# Designing a minibinder against an EVE domain protein

How does a small protein grip a surface made largely of charged and polar groups? The site considered here, on an EVE domain-containing protein from Actinomycetota, is rich in arginine, serine and glutamine, many of them in loops. Such groups interact well with water, so a binder must replace the partners it displaces.

Target sequence: MLPPPRSHWLKALGHARGPLPEAWLDEGRLSALRRTGFPRRPRMEPGDRLVYYASVWRRVFAIVEVTEPPTDAHPSSSDPRRWPWSVAVEPLLVVPRLDAAPPVEAIGVPARSMSQQSHIRLTPEHYARAVDVLASIAR

Starting binder, 79 residues: MIYRITFDLSVYISKGPYDYENVEDQEFEVEEESDSYEEAWNGAFKKYDEVIKGVKEKYKDLPDRYIDYIGSSEIEELN

This is the structural model for those sequences.
Amino acid sequence: MLPPPRSHWLKALGHARGPLPEAWLDEGRLSALRRTGFPRRPRMEPGDRLVYYASVWRRVFAIVEVTEPPTDAHPSSSDPRRWPWSVAVEPLLVVPRLDAAPPVEAIGVPARSMSQQSHIRLTPEHYARAVDVLASIAR
Amino acid sequence: MIYRITFDLSVYISKGPYDYENVEDQEFEVEEESDSYEEAWNGAFKKYDEVIKGVKEKYKDLPDRYIDYIGSSEIEELN
Repeated sequence: MLPPPRSHWLKALGHARGPLPEAWLDEGRLSALRRTGFPRRPRMEPGDRLVYYASVWRRVFAIVEVTEPPTDAHPSSSDPRRWPWSVAVEPLLVVPRLDAAPPVEAIGVPARSMSQQSHIRLTPEHYARAVDVLASIAR
Repeated sequence: MIYRITFDLSVYISKGPYDYENVEDQEFEVEEESDSYEEAWNGAFKKYDEVIKGVKEKYKDLPDRYIDYIGSSEIEELN
């Protein structure tokens, strides 16, 4: 019996009407290190990894691991009707300021891929590149 | 290489904070023969843009600011 393969995702946070602040790790954004929201039930499972992408900034800035299955019992507190689904997460890597975070193209993914997307699946190669780039910046 | 990109798309009518109605869900695939992941992804988004144009035409009587498009996608290499 083979264990299920881990999937890796690029997950958008913020949007044009509410971009993340430059110092996103400040008080009001720590909730993204515990739980992140989705407009529809995501296909991700516990053990999957998310690379956080800051919309507007077009930068990648964190890696988290999904720790519980998707649920609609804990909608996003900021916009629960728009983001009724969520997953619990734990942080693995964090770049606390977006001005220090690499552009998404540094991991081999064009920013256009995230246009109007809440999340996309990454290849193992793109995820590995995301780890390498973010680890070199996050001490 | 042959890539398959599967798109999920949700369309919402959004008249203000906490006033959303999901009015349409679509799922569709695009297969792209391409030299790279980036080219395959860019090519697949041409189909996505066509789908968005169709939705915009369907809801043309509403101001654009009332319509939200939120999607997700997966890519796989078929070889």

Nothing here is measured in a lab: structures and outcomes alike are computed by a prediction model. Each round mutates the baseline, meaning the best design so far, and is judged against it. The starting binder has no reliably predicted position on the target.

## Round 1: Y20D

Should Y20D be made, recognition of the target is predicted to continue essentially unaltered. The mutation trades an aromatic ring in the binder's second strand for a short acid. Neither version docks convincingly, so there are no contacts to compare, and Y20 stays.

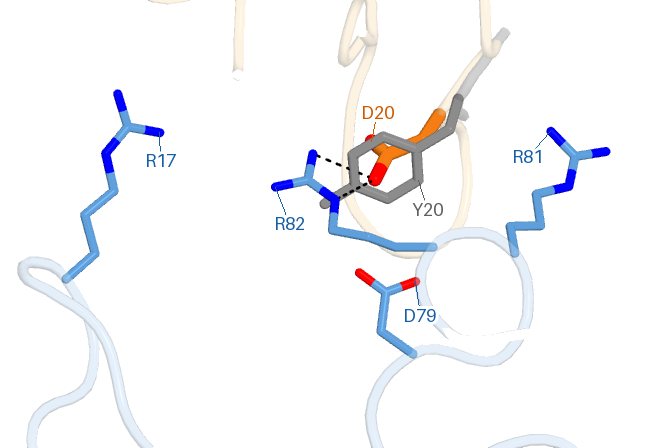
Binder mutation Y20D with target R17, D79, R81 and R82; in the close-ups, the old side chain is gray, the new one orange and target residues blue. Only one of the repeated predictions is pictured each time, with dashes for its possible hydrogen bonds; the text follows the consensus of the predictions, so the two can differ.

## Round 2: G71S

Predicted binding with G71S improves greatly. A well-defined complex appears, in which S71, on the binder's third strand, pairs backbone to backbone with target Q116 and S118. Its hydroxyl hydrogen-bonds to the Q116 backbone and to Q117.

Serine probably helps in two ways: it is less flexible than glycine, which steadies a strand, and its small polar side chain suits a polar loop. G71S enters the baseline.

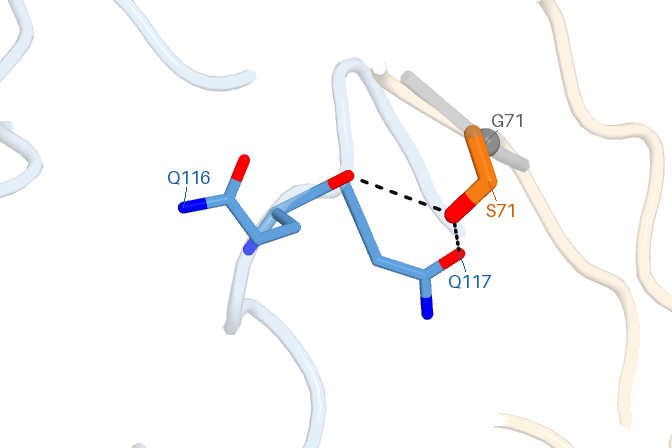
Binder mutation G71S beside target Q116 and Q117.

## Round 3: Y12I+S71L

Y12I+S71L appears, in the model, to impair binding severely. In the baseline, first-strand Y12 only grazes target P39, R81 and R82, while S71 is tightly hydrogen-bonded. The mutant has no dependable docking position. Leucine's extra bulk and missing hydroxyl make S71L the likelier cause, but the pair cannot be separated, and both are dropped.

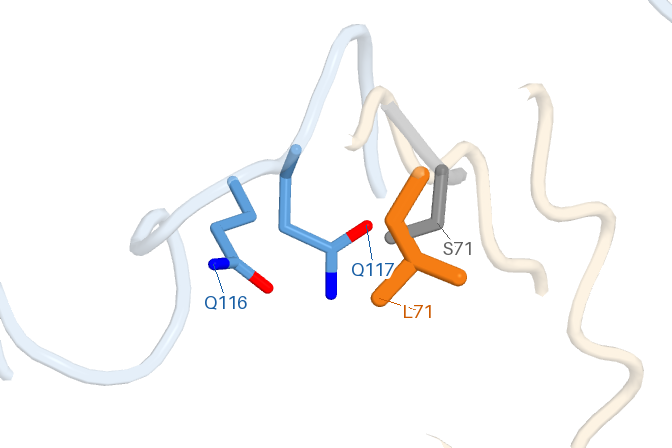
Binder mutation S71L beside target Q116 and Q117.

## Round 4: S73Q

With S73Q in place, predicted binding is far weaker than for the baseline. Binder S73 continues the third strand's pairing, with backbone hydrogen bonds to target H119 and R121 and a side-chain bond to Q117. With glutamine, the model no longer settles on a complex. Glutamine is also polar, so its length is the probable obstacle where two backbones lie so close. S73 stays.

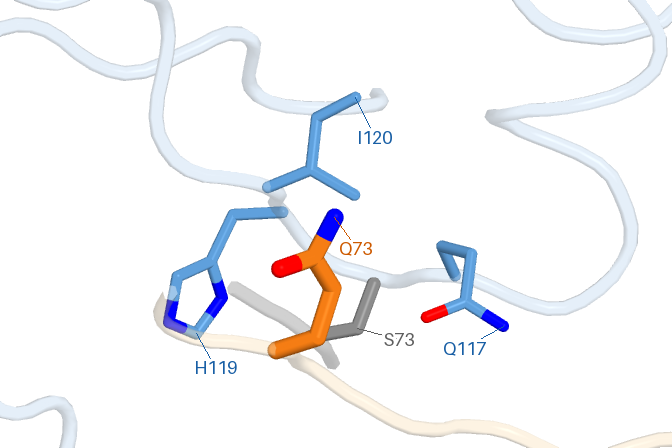
Binder mutation S73Q beside target Q117, H119 and I120.

## Round 5: F45N

Should F45N be made, predicted recognition deteriorates sharply. F45, on the binder's helix, lies against target R112, S113 and Q117, and asparagine leaves the docking uncertain. Polar residues such as arginine and glutamine have carbon-rich stems, which a broad ring can presumably cover better than a small amide can. The mutation is discarded.

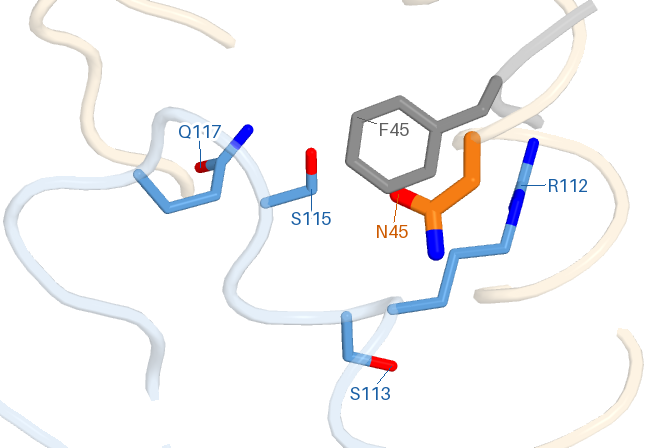
Binder mutation F45N with target R112, S113, S115 and Q117.

## Round 6: F45H

Predicted binding with F45H also worsens greatly. Histidine keeps a flat ring where binder F45 meets target R112, S113 and Q117, yet no reliable complex forms. A ring alone seems insufficient, perhaps because this one is smaller and more polar. F45 stays.

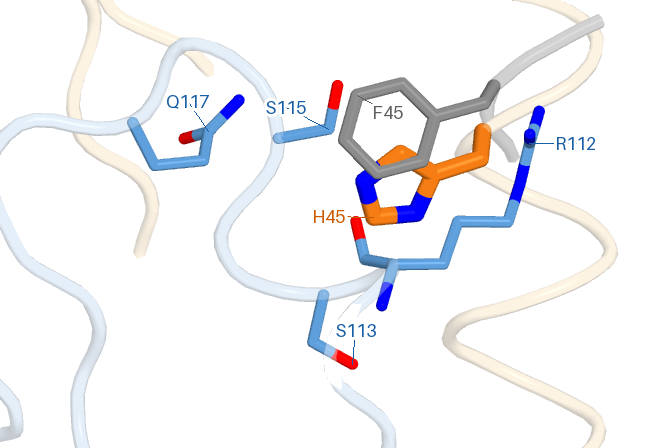
Binder mutation F45H with target R112, S113, S115 and Q117.

## Round 7: L9E+Y12W

L9E+Y12W appears to impair modelled binding severely. Both first-strand residues make only glancing contacts in the baseline, L9 with target R40 and Y12 with target P39, R81 and R82. Such light contacts do not explain why the mutant loses its defined position. Glutamate might disturb the binder's fold, or tryptophan might crowd the interface. Neither is kept.

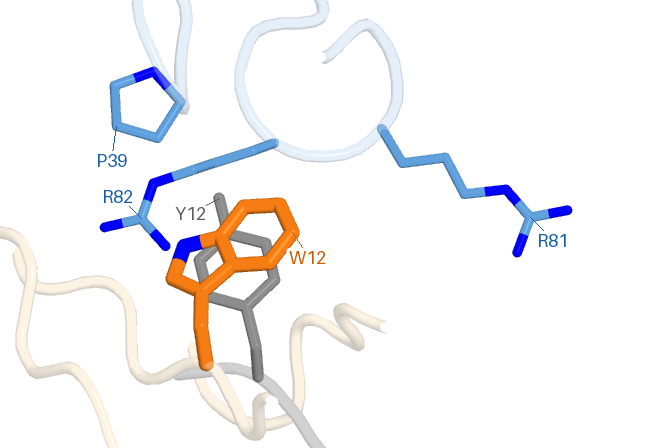
Binder mutation Y12W near target P39, R81 and R82.

## Round 8: E27R

With E27R in place, predicted binding is weaker than for the baseline. E27, on the binder's second strand, forms a salt bridge with target R43, and arginine puts a like charge there instead. Binder D25 also loses its bridge to target R40, and binder Y69 its packing on target Q116, although binder Y12 settles onto target P39. Repulsion is the simplest reading, and E27 is retained.

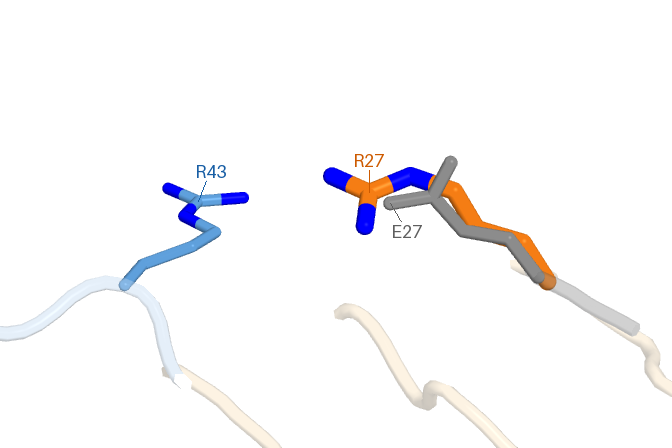
Binder mutation E27R beside target R43.

## Round 9: D25Y

Should D25Y be made, recognition is expected to deteriorate drastically. Binder D25, also on the second strand, rests against target R40 and forms a salt bridge with it. With tyrosine, the binder cannot be placed with confidence. Lost charge, added bulk or both could be responsible. The baseline keeps D25.

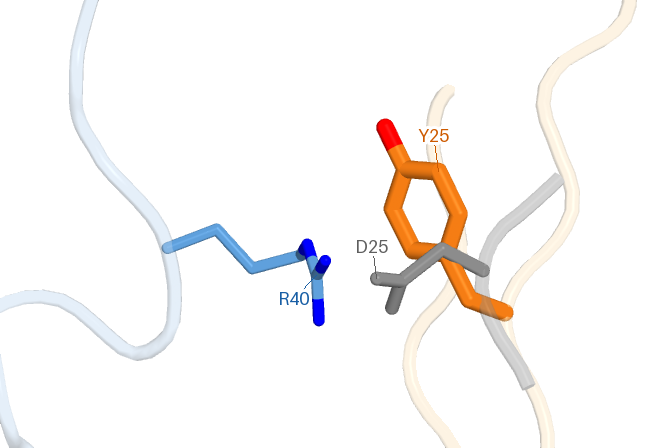
Binder mutation D25Y beside target R40.

## Round 10: Y12F+Y18G

Predicted binding with Y12F+Y18G improves. Where binder Y12 only brushed the target, F12 packs against P39 and R82. In a binder loop, the backbone at position 18 switches its hydrogen bond from target R81 to D79.

Removing the hydroxyl may let the ring seat more closely, and glycine may let the loop bend differently. Neither mutation is tested alone, so the credit is shared and both enter the baseline.

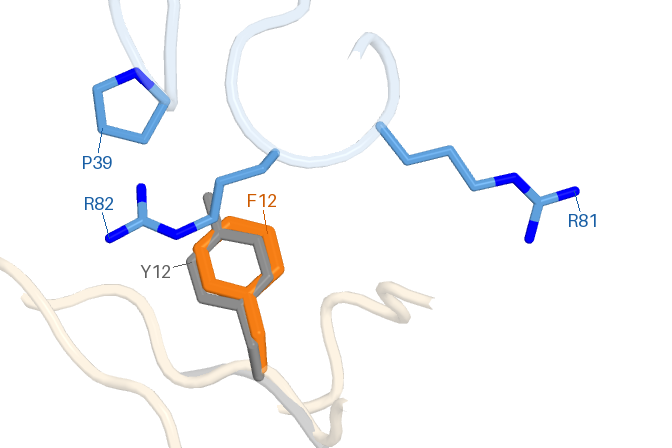
Binder mutation Y12F near target P39, R81 and R82.

## Round 11: Y37E

Y37E appears to impair predicted binding heavily. Y37, on the binder's helix, covers target V109, P110 and H126, one of the site's more hydrophobic patches. With glutamate, no trustworthy complex remains. The likely lesson is that an arginine-rich target does not welcome acids everywhere: this patch offers a carboxylate little in return for shedding water. Y37 stays.

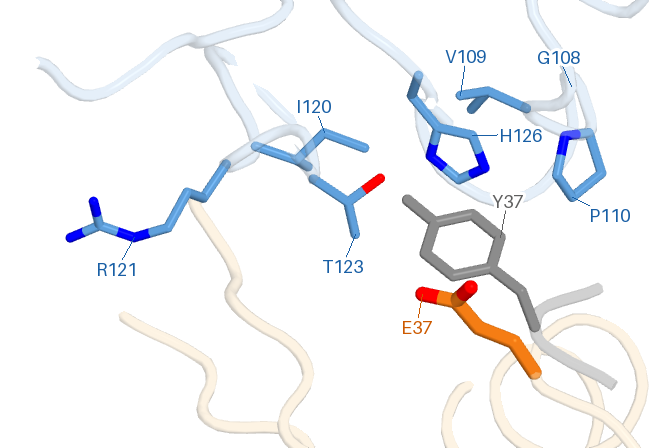
Binder mutation Y37E with target residues including V109, P110 and H126.

## Round 12: D8E+E74W

With D8E+E74W in place, predicted binding is much weaker than for the baseline. On the binder's third strand, E74 packs against target W9 and R121 and forms salt bridges with R43 and R121. W74 lies against both arginines but cannot balance their charge, and it loses the W9 contact.

On the first strand, D8 only skims target R40, whereas E8 packs on it and bridges to R43. Among other shifts, R40 exchanges binder D25 for E27 as its charge partner, and binder Y20 leaves target R81. Losing E74's bridges plausibly outweighs the gains, though neither mutation is isolated. Both are dropped.

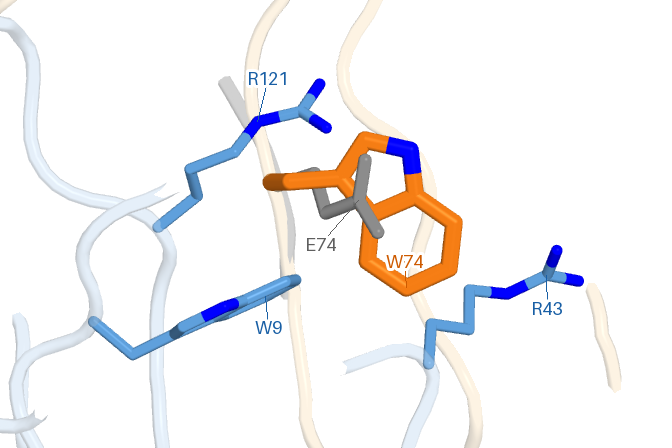
Binder mutation E74W beside target W9, R43 and R121.

## Round 13: Y48R

Should Y48R be made, recognition is predicted to improve. Y48, on the binder's helix, hardly reaches target Q116, but R48 hydrogen-bonds to the backbone of S115 and Q116. Arginine's long reach and hydrogen-bond donors suit backbone carbonyls, which probably explains why a positive residue helps against this positive site.

Elsewhere, binder D8 and N42 gain packing on target R40 and R112 respectively, and binder E27 gains a bridge to target R43. Binder F7 and W41 lose packing on target Q117 and P110. The bridge from binder D25 to target R40 also goes, so it is evidently dispensable here. Y48R joins the baseline.

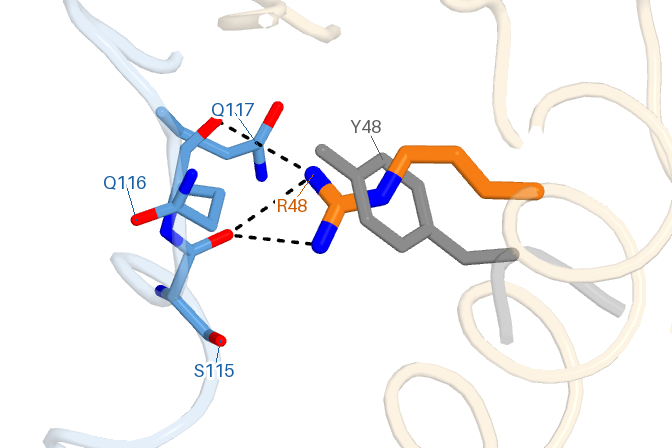
Binder mutation Y48R beside target S115, Q116 and Q117.

## Round 14: F45L

Predicted binding with F45L worsens. Of binder F45's partners, target R112, S113 and Q117, leucine keeps only S113. At target Q116, a hydrogen bond from binder S71 appears while one from binder Y69 disappears.

The complex survives, unlike with asparagine or histidine on an earlier baseline. Together, these variants suggest that the position needs both hydrophobicity and breadth. F45 stays.

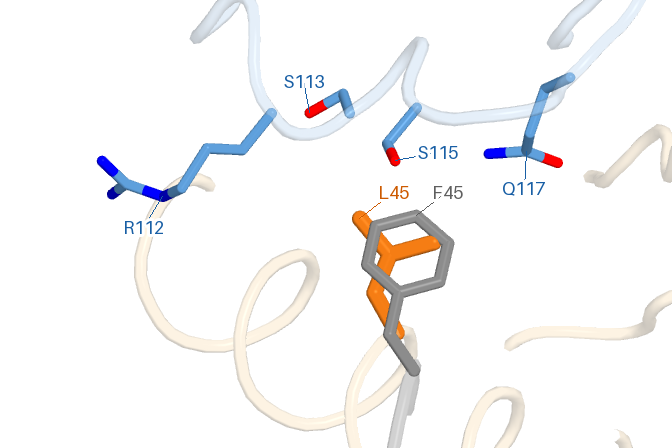
Binder mutation F45L with target R112, S113, S115 and Q117.

## Round 15: W41M

W41M appears to impair binding in the model. W41, a helical turn from F45 on the binder, packs against target S113 and I120. Methionine merely grazes S113, and a new hydrogen bond from binder S71 to the target's Q116 backbone does not compensate. A slender, flexible chain probably cannot fill the space of tryptophan's double ring. W41 is retained.

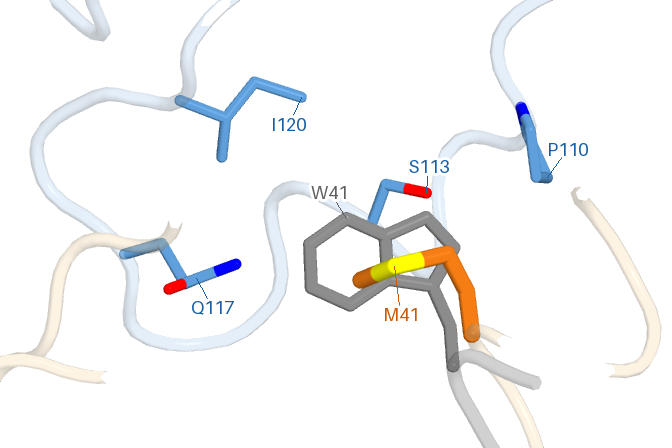
Binder mutation W41M with target P110, S113, Q117 and I120.

## Round 16: P17K+F45L

With P17K+F45L in place, predicted binding is far weaker than for the baseline. Binder P17 lightly touches target D79, whereas K17 finds no stable partner and neighboring G18 loses its backbone bond to D79. Binder L45 keeps only target R112. New bonds from binder D8 to target R40 and binder S71 to target Q116 do not make up the difference.

F45L alone costs less on this same baseline, so P17K seems to add harm, perhaps because proline holds the loop in shape. Neither is kept.

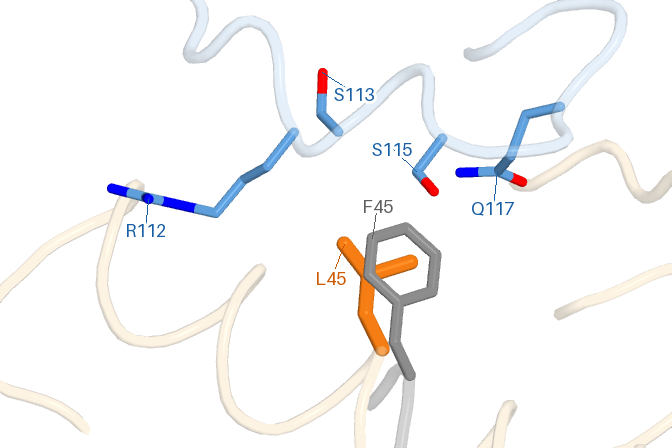
Binder mutation F45L with target R112, S113, S115 and Q117.

## What this target wants from a binder

The best design carries Y12F+Y18G+Y48R+G71S. It has a confidently modelled interface and is predicted to bind far better than the start.

Final binder: MIYRITFDLSVFISKGPGDYENVEDQEFEVEEESDSYEEAWNGAFKKRDEVIKGVKEKYKDLPDRYIDYISSSEIEELN

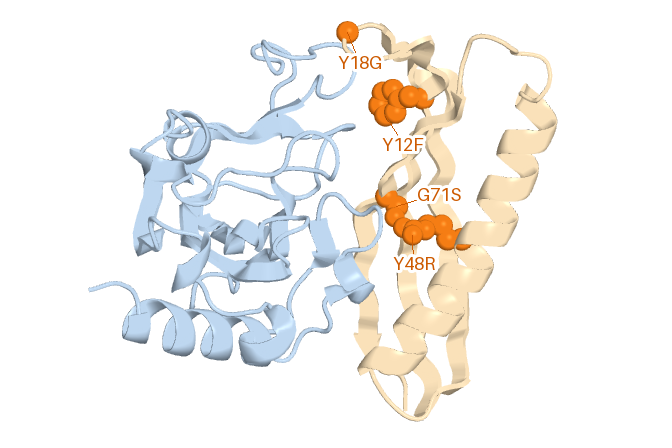
The final complex, with the target pale blue, the binder pale orange and side chains that differ from the start as orange spheres.

The predictions favor a binder strand paired with the target backbone between Q116 and R121, with small polar serines at binder positions 71 and 73. On the binder's helix they favor aromatics: Y37 on target P110 and H126, W41 on S113 and I120, and F45 on R112, S113 and Q117. Binder R48 adds a long hydrogen-bond donor for the backbone of target S115 and Q116.

They also favor acids facing the target's R40, R43 and R121, notably binder D25, E27 and probably E74. Binder F12, against target P39 and R82, and loop residue G18 are supported only as a pair, and P17 seems worth keeping.

They disfavor longer side chains in place of the strand's serines, smaller or charged replacements for the helix aromatics at 37, 41 and 45, and bulky or positive residues where an acid meets a target arginine.